# Mutating a Minibinder Against an AraC Effector-Binding Domain

The target, an AraC effector-binding domain-containing protein from Enterococcaceae: MDYRIVELDGFKVVGYKKESTNEKQQGMQDCPAFWGEILSTRKQEALLPLINRQPFGLIGASFYNVDPDDGKRFDYYISAATTLETPAGLEEREVPANTWAVFPTTKEASGQTQFEIVSAWGPQSKDYELLNTGYLTGEMASGGPDMEVYGRGDDIEIWVPVKKK

The starting 89-residue binder: MSPVEEFISDLAELLKDSGNEELLDQLEDIVEEAKDEEDLIERLRALMRKLIPQLGGNGQPFKEKEERRAFVKLLRQFGEIVREYEASQ

This is the structural model for those sequences.
Amino acid sequence: MDYRIVELDGFKVVGYKKESTNEKQQGMQDCPAFWGEILSTRKQEALLPLINRQPFGLIGASFYNVDPDDGKRFDYYISAATTLETPAGLEEREVPANTWAVFPTTKEASGQTQFEIVSAWGPQSKDYELLNTGYLTGEMASGGPDMEVYGRGDDIEIWVPVKKK
Amino acid sequence: MSPVEEFISDLAELLKDSGNEELLDQLEDIVEEAKDEEDLIERLRALMRKLIPQLGGNGQPFKEKEERRAFVKLLRQFGEIVREYEASQ
């Protein structure tokens, strides 16, 4: 799998929050439905002026550690990484400094890319360890989310926090 | 005990303790029917991928958080086995 490494200082994301769960794969329905709602009501227009730092684009961010006993719940944000003041009516969430593995993908391949990262790339990597295991345990050892970054045109990237071995 | 034998034993224990008897039967069949190390690893790979819900499985096979933590450790253990096997080819 092709990937690159990006070091980022801490930043905030600002946007719309949806509470979801991986119970019975409900998150696979909730997140696309949430994007559909945001786009069809044009709510993303409030986010576009906020885009002023990496990761550049609209960001689907999955934050785990919601329920220490359940391990299946997560908060999903449709958001922008920004240094600007958070507009009224939007929510903000901090993302701590991390090393990120970044995987280019397509709209059609995004789910398969995320699966290959978890099932093969991460466990087999000689150089890097995945920090988050939220999809299985609800744990977020990086302190930050897994991210889907929708850039210009058809550019889609999967960003996952890693530690060098 | 070899890393592969230890992995199989730990996975079998997890599947038994979590009540996943059909999956345990599949693991036992893999161990009995595999023809060589390459075949064993490929069959184990297919089983491990089935255990990850994102392949369209009908939900999480491990209901308890502690079981899911154990499965993450097994994924890492298996990843090392695959890496070491491929390096030896």

The target's site combines a helical stretch (F115 to Q124) with loops carrying Q25, P68 to K72, K126 and Y135 to E139. The binder meets it with helices 3 and 4 and the loop between them. All structures and binding effects here are computed rather than measured, and may be mistaken.

Each mutant is made from and compared with the template, the best design so far. Mutations always refer to the binder.

## Mutant 1

Q: What follows from I52L, K65G, R68P and G79L? Binder I52 rests on the target's F115 and S119, and G79 grazes its P123. Binder K65 and R68 hydrogen-bond to the target's backbone, at P68 and at D70 and L136 respectively.

A: The mutant is far inferior by the score, with no reliable placement on the target. Glycine and proline may destabilize helix 4, and neither can supply those side-chain hydrogen bonds.

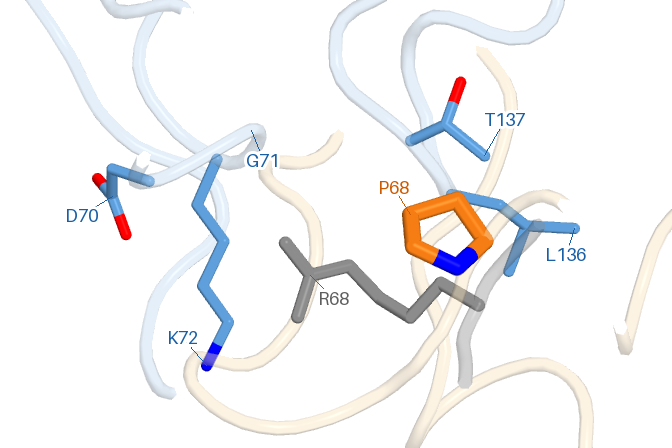
R68P overlaid on the template's pose near target D70 and L136, with the old side chain gray, the new one orange and target residues blue. In every panel, a dashed line is a polar contact in that particular model; some don't hold up in repeat predictions, and the text doesn't count them.

## Mutant 2

Q: How do G57Q, K65V, L75M and V82K fare? Binder G57 bonds through its backbone to target Q25, and K65 to target P68. Binder L75 skims target P123 and L136, while V82 meets target Q124.

A: They underperform badly in silico. M75 fits more closely and K82 keeps its contact, but both hydrogen bonds vanish, as does binder R68's bond to target D70. Valine is probably too short and nonpolar for that loop.

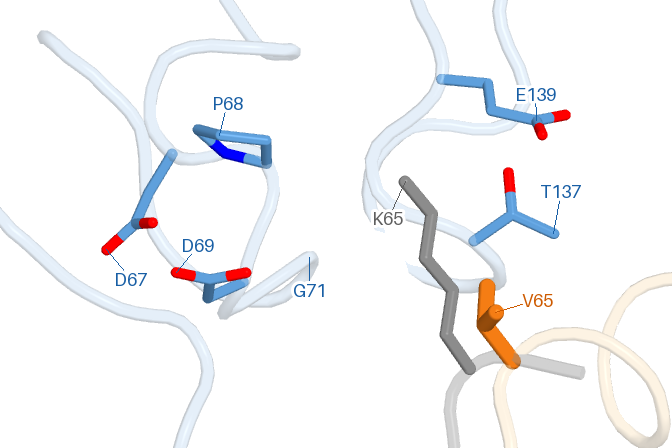
K65V beside target P68, G71, T137 and E139.

## Mutant 3

Q: What about S9A, R49K, G59N and R83N? Binder S9 makes no lasting contact, and G59 brushes target Q25. Binder R49 engages target F115, E116 and S119, while R83 bonds to target Q124's backbone.

A: The set is predicted to weaken binding. K49 keeps the salt bridge to target E116 but loses the S119 hydrogen bond, and N83 still holds Q124. Binder K65 releases target P68 and G71, which may contribute.

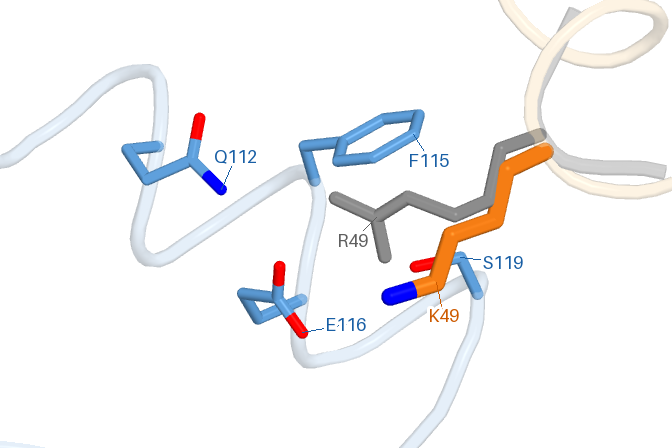
R49K beside target F115, E116 and S119.

## Mutant 4

Q: What happens when R49K joins L55M, R76K and E80K? Binder R49 pairs with target E116, L55 has no stable partner, and R76 and E80 only graze the target around P123.

A: Predicted binding falls sharply. M55 reaches target L136 and K76 pairs with target E129, but K49 retains only F115, and binder G57 and K65 lose their hydrogen bonds. These contacts do not single out a cause.

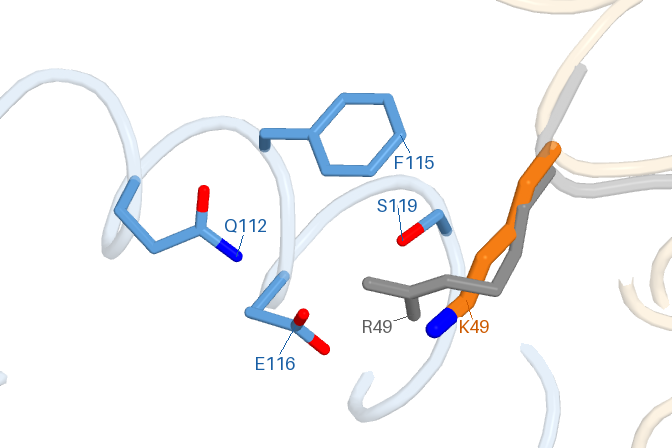
R49K near target Q112, F115, E116 and S119.

## Mutant 5

Q: How does the template respond to G57A, R69M, E80L and R83F? Binder G57 and R83 hydrogen-bond to target Q25 and Q124, R69 pairs with target E139, and E80 skims target P123.

A: The result is much inferior by the score, and its pose is uncertain. Replacing three charged side chains with hydrophobic ones probably suits this polar surface poorly.

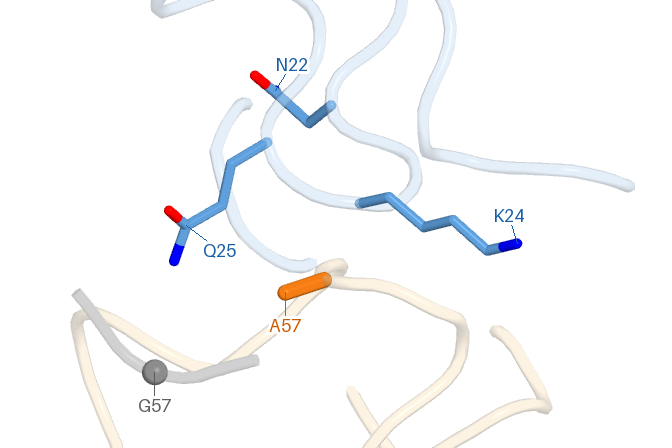
G57A overlaid on the template's pose near target N22, K24 and Q25.

## Mutant 6

Q: What do R49Y, Q54T, R68Y and G79N do? Binder R49 and R68 hydrogen-bond to target S119 and L136. Binder Q54 lightly touches target F115 and Y135, and G79 grazes target P123 and Q124.

A: This mutant heavily underperforms in silico, and no dependable complex emerges. Stiff tyrosine rings may fit badly where flexible arginines lay, though no mutation is tested separately.

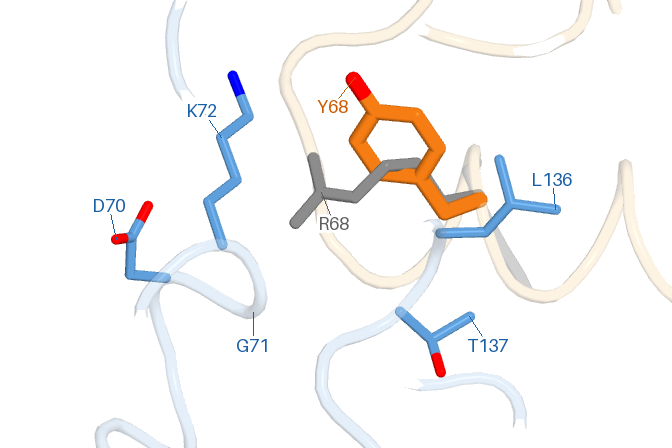
R68Y overlaid on the template's pose near target D70, K72 and L136.

## Mutant 7

Q: What does R83N do alone? Binder R83 bonds to target Q124's backbone, leans on K126 and sits near the like-charged K165.

A: The score is essentially unchanged, so the template stays. N83 preserves the bond and the K126 contact, although binder G57 releases target Q25. Arginine seems dispensable here, so mutant 3's decline probably involves its other mutations.

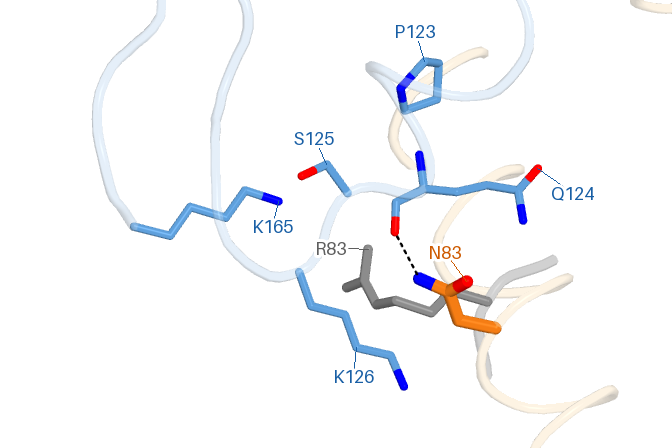
R83N beside target Q124, K126 and K165.

## Mutant 8

Q: How do I52V, Q54T, Q60D and F71D compare with the template? Binder I52 lies against target F115 and S119, Q54 and Q60 brush target Y135 and L136 respectively, and F71 has no persistent target contact.

A: They are predicted to weaken binding greatly, leaving no trustworthy pose. If F71 supports the binder's core, a charged aspartate could disrupt the fold.

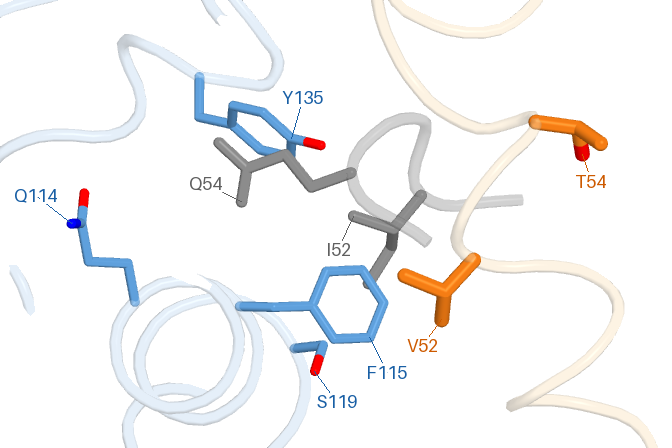
I52V and Q54T near target F115, S119 and Y135.

## Mutant 9

Q: What comes of R45W, K65F, R68K and E80L? Binder R45 and E80 skim target Q124 and P123, while K65 and R68 bond to the backbone of the target's loops.

A: The combination falls far below the template in silico and cannot be placed with confidence. Phenylalanine cannot donate a side-chain hydrogen bond, and lysine offers fewer than arginine, so the loops may lose their anchors.

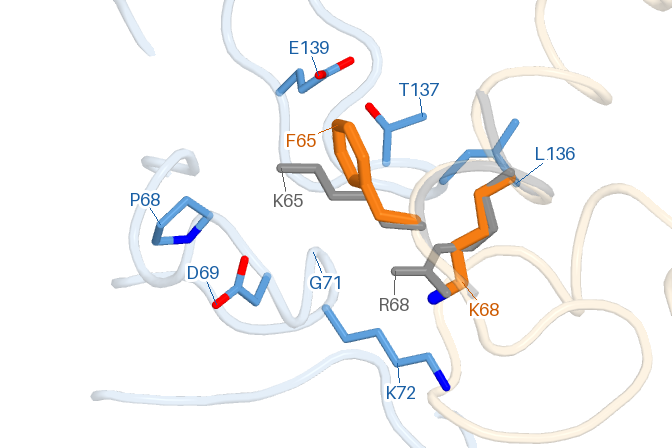
K65F and R68K overlaid on the template's pose near target P68, G71, L136 and E139.

## Mutant 10

Q: What is the effect of L55I? Binder L55, in helix 3, makes no consistent contact with the target.

A: The mutant outperforms in silico and becomes the template. I55 settles against target L136, binder L75 meets target P123, and binder R76 pairs with target E129, while binder G57 and K65 lose their hydrogen bonds. Isoleucine's branched shape may suit this hydrophobic spot. Reaching L136 is evidently no guarantee, since methionine does so in mutant 4.

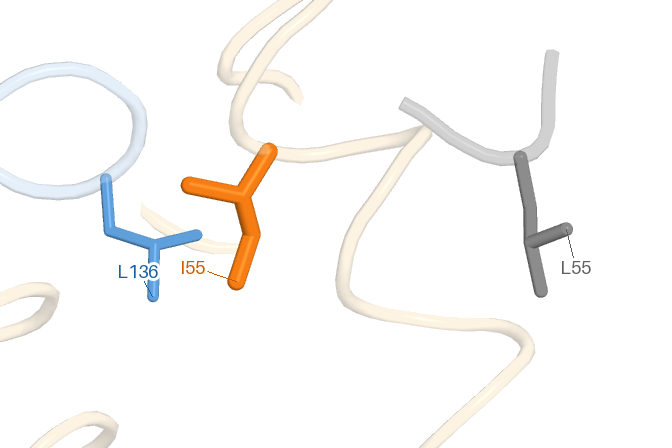
L55I beside target L136, with the old binder overlaid on the new pose.

## Mutant 11

Q: What do I52V, P53A, N58E and K65R bring? Binder I52 rests on target F115 and S119, and P53 grazes F115. Binder N58 brushes target K24 and K72, and K65 now contacts target E139.

A: They are superior by the score, and all four enter the template. V52 adds a backbone hydrogen bond to target Y135, which binder I55 now also meets. A53 nestles against target F115, E58 reaches target Q25, and R65 bonds to the backbone of target P68 and T137, though binder R76 loses its salt bridge.

Small side chains may let helix 3 sit closer, while arginine's forked tip spans two loops. No single mutation can take the credit.

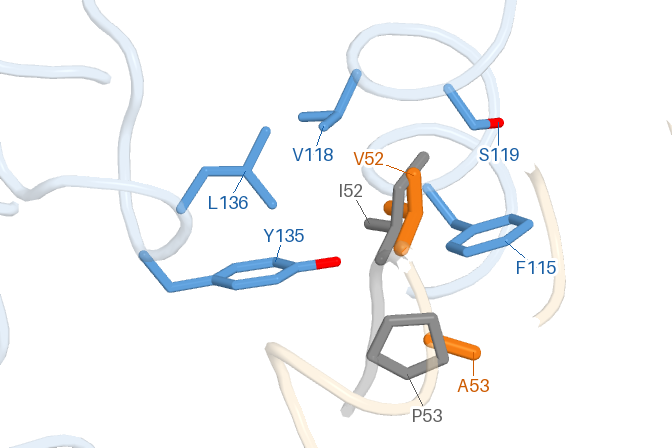
I52V and P53A beside target F115, S119 and Y135.

## Mutant 12

Q: How do R49Q, R69Q, R76D and R83E fare? Binder R49 and R69 pair with target E116 and E139, R76 skims target P123, and R83 now bonds to target S125's backbone.

A: The mutant underperforms in silico. Both salt bridges and the S125 bond disappear, although Q69 hydrogen-bonds to target E139 and E83 pairs with target K126. Removing four positive charges may be costly near the target's acidic residues.

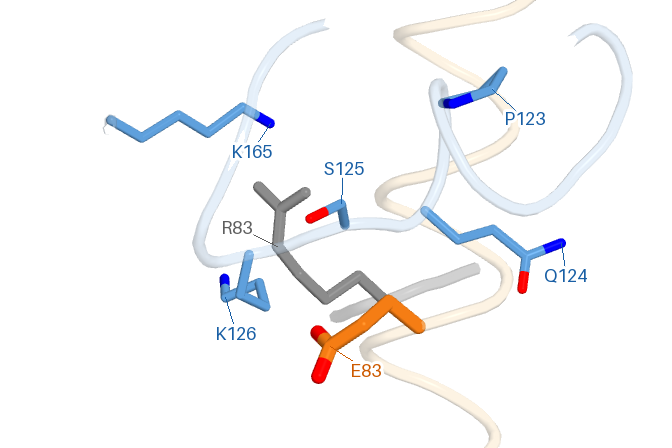
R83E beside target S125, K126 and K165.

## Mutant 13

Q: What does the charge reversal R49E do? Binder R49 lies against target F115 and forms a salt bridge with E116.

A: It scores about level with the template and is not carried forward. E49 keeps the F115 contact without the bridge, and binder R83 releases target S125. The bridge apparently contributes little, making it an unlikely sole explanation for mutant 12.

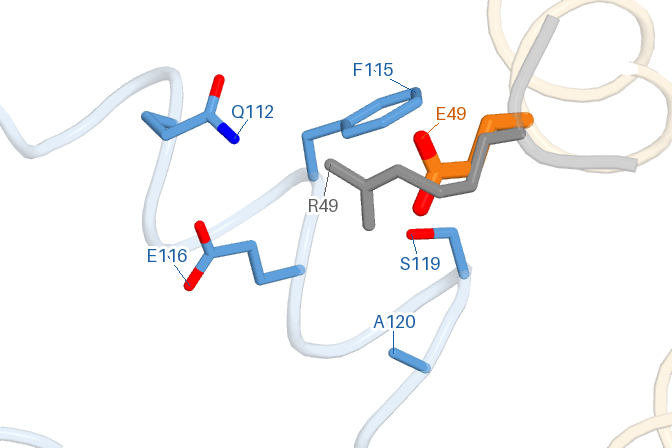
R49E beside target F115, E116 and S119.

## Mutant 14

Q: What about Q60D alone? Binder Q60, in the connecting loop, hydrogen-bonds to target K72.

A: Predicted binding hardly moves, and the template stands. D60 forms a salt bridge with target K72, while binder R83 loses its bond to target S125. One polar link may simply substitute for another.

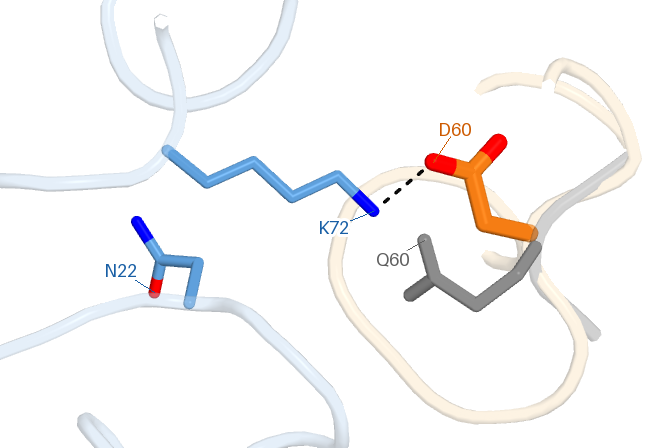
Q60D beside target N22 and K72.

## Mutant 15

Q: What follows from R49I, E58R, R69K and R76Q? Binder R49 and R69 pair with target E116 and E139, E58 contacts target Q25, and R76 grazes target P123.

A: The set is markedly inferior by the score. I49 keeps only target F115, K69 preserves its bridge, and R58 loses contact. Binder I55 also leaves target Y135, and R65 releases target P68, so a shift across the interface may be responsible.

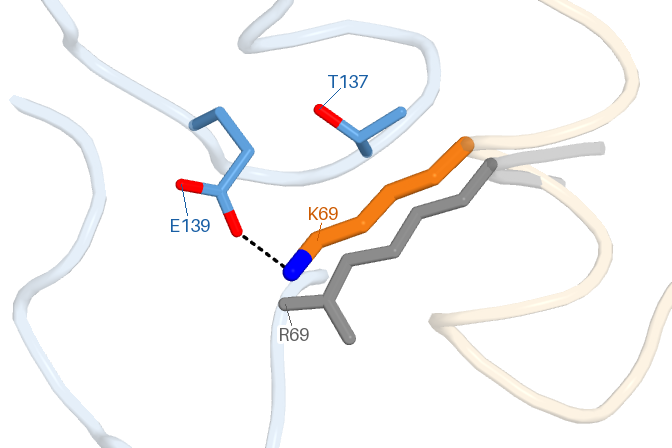
R69K beside target T137 and E139.

## Mutant 16

Q: How do R45N, G57E, Q60L and R83K perform? Binder R45 and G57 brush target Q124 and Q25, while Q60 and R83 hydrogen-bond to target K72 and S125.

A: They are predicted to weaken binding substantially. L60 and K83 still touch the target, but neither hydrogen bond survives. The S125 bond is expendable in mutants 13 and 14, so the lost K72 link or a loop strained without glycine is a likelier cause.

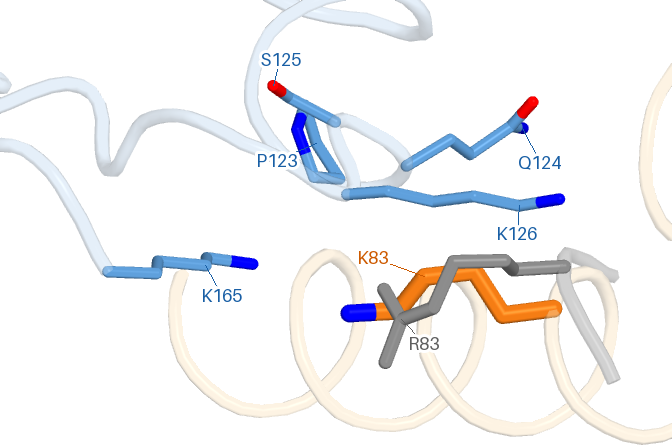
R83K beside target Q124, K126 and K165.

## What the target wants

The best design is mutant 11, carrying I52V, P53A, L55I, N58E and K65R. It is far superior to the start by the score, with a confidently predicted interface.

Its sequence: MSPVEEFISDLAELLKDSGNEELLDQLEDIVEEAKDEEDLIERLRALMRKLVAQIGGEGQPFKEREERRAFVKLLRQFGEIVREYEASQ

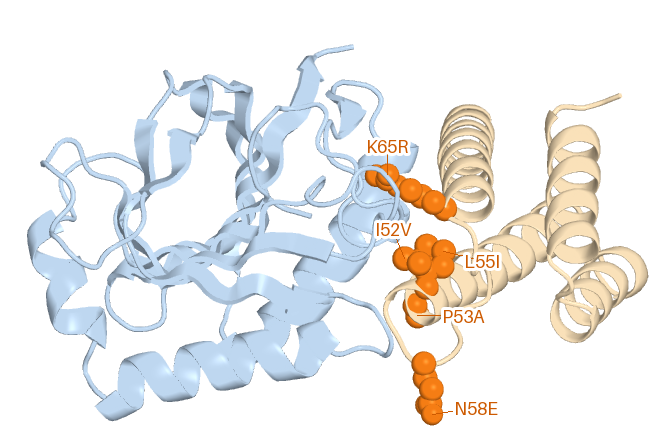
The final complex, with the target pale blue, the binder pale orange and side chains that differ from the start as orange spheres.

The predictions favor compact hydrophobic side chains at binder positions 52, 53 and 55, against target F115, Y135 and L136. Only isoleucine at 55 shows a benefit by itself. Binder V72, L75 and V82 extend the packing to target L136, P123 and Q124.

For the target's loops, the predictions favor long hydrogen-bond donors: arginines at binder 65, 68 and 69, reaching the backbone of target P68, T137 and L136 and the charge of E139. Binder E58 meets target Q25, and glutamine or aspartate at 60 suits target K72. Binder position 49 tolerates glutamate, and 83 tolerates asparagine in the starting design.

The changes to avoid appear only in combinations, so their individual costs are uncertain. They include proline or a charge in place of F71 within helix 4, nonpolar residues or glycine at 65 and 69, and any replacement of binder G57, R68 or G79.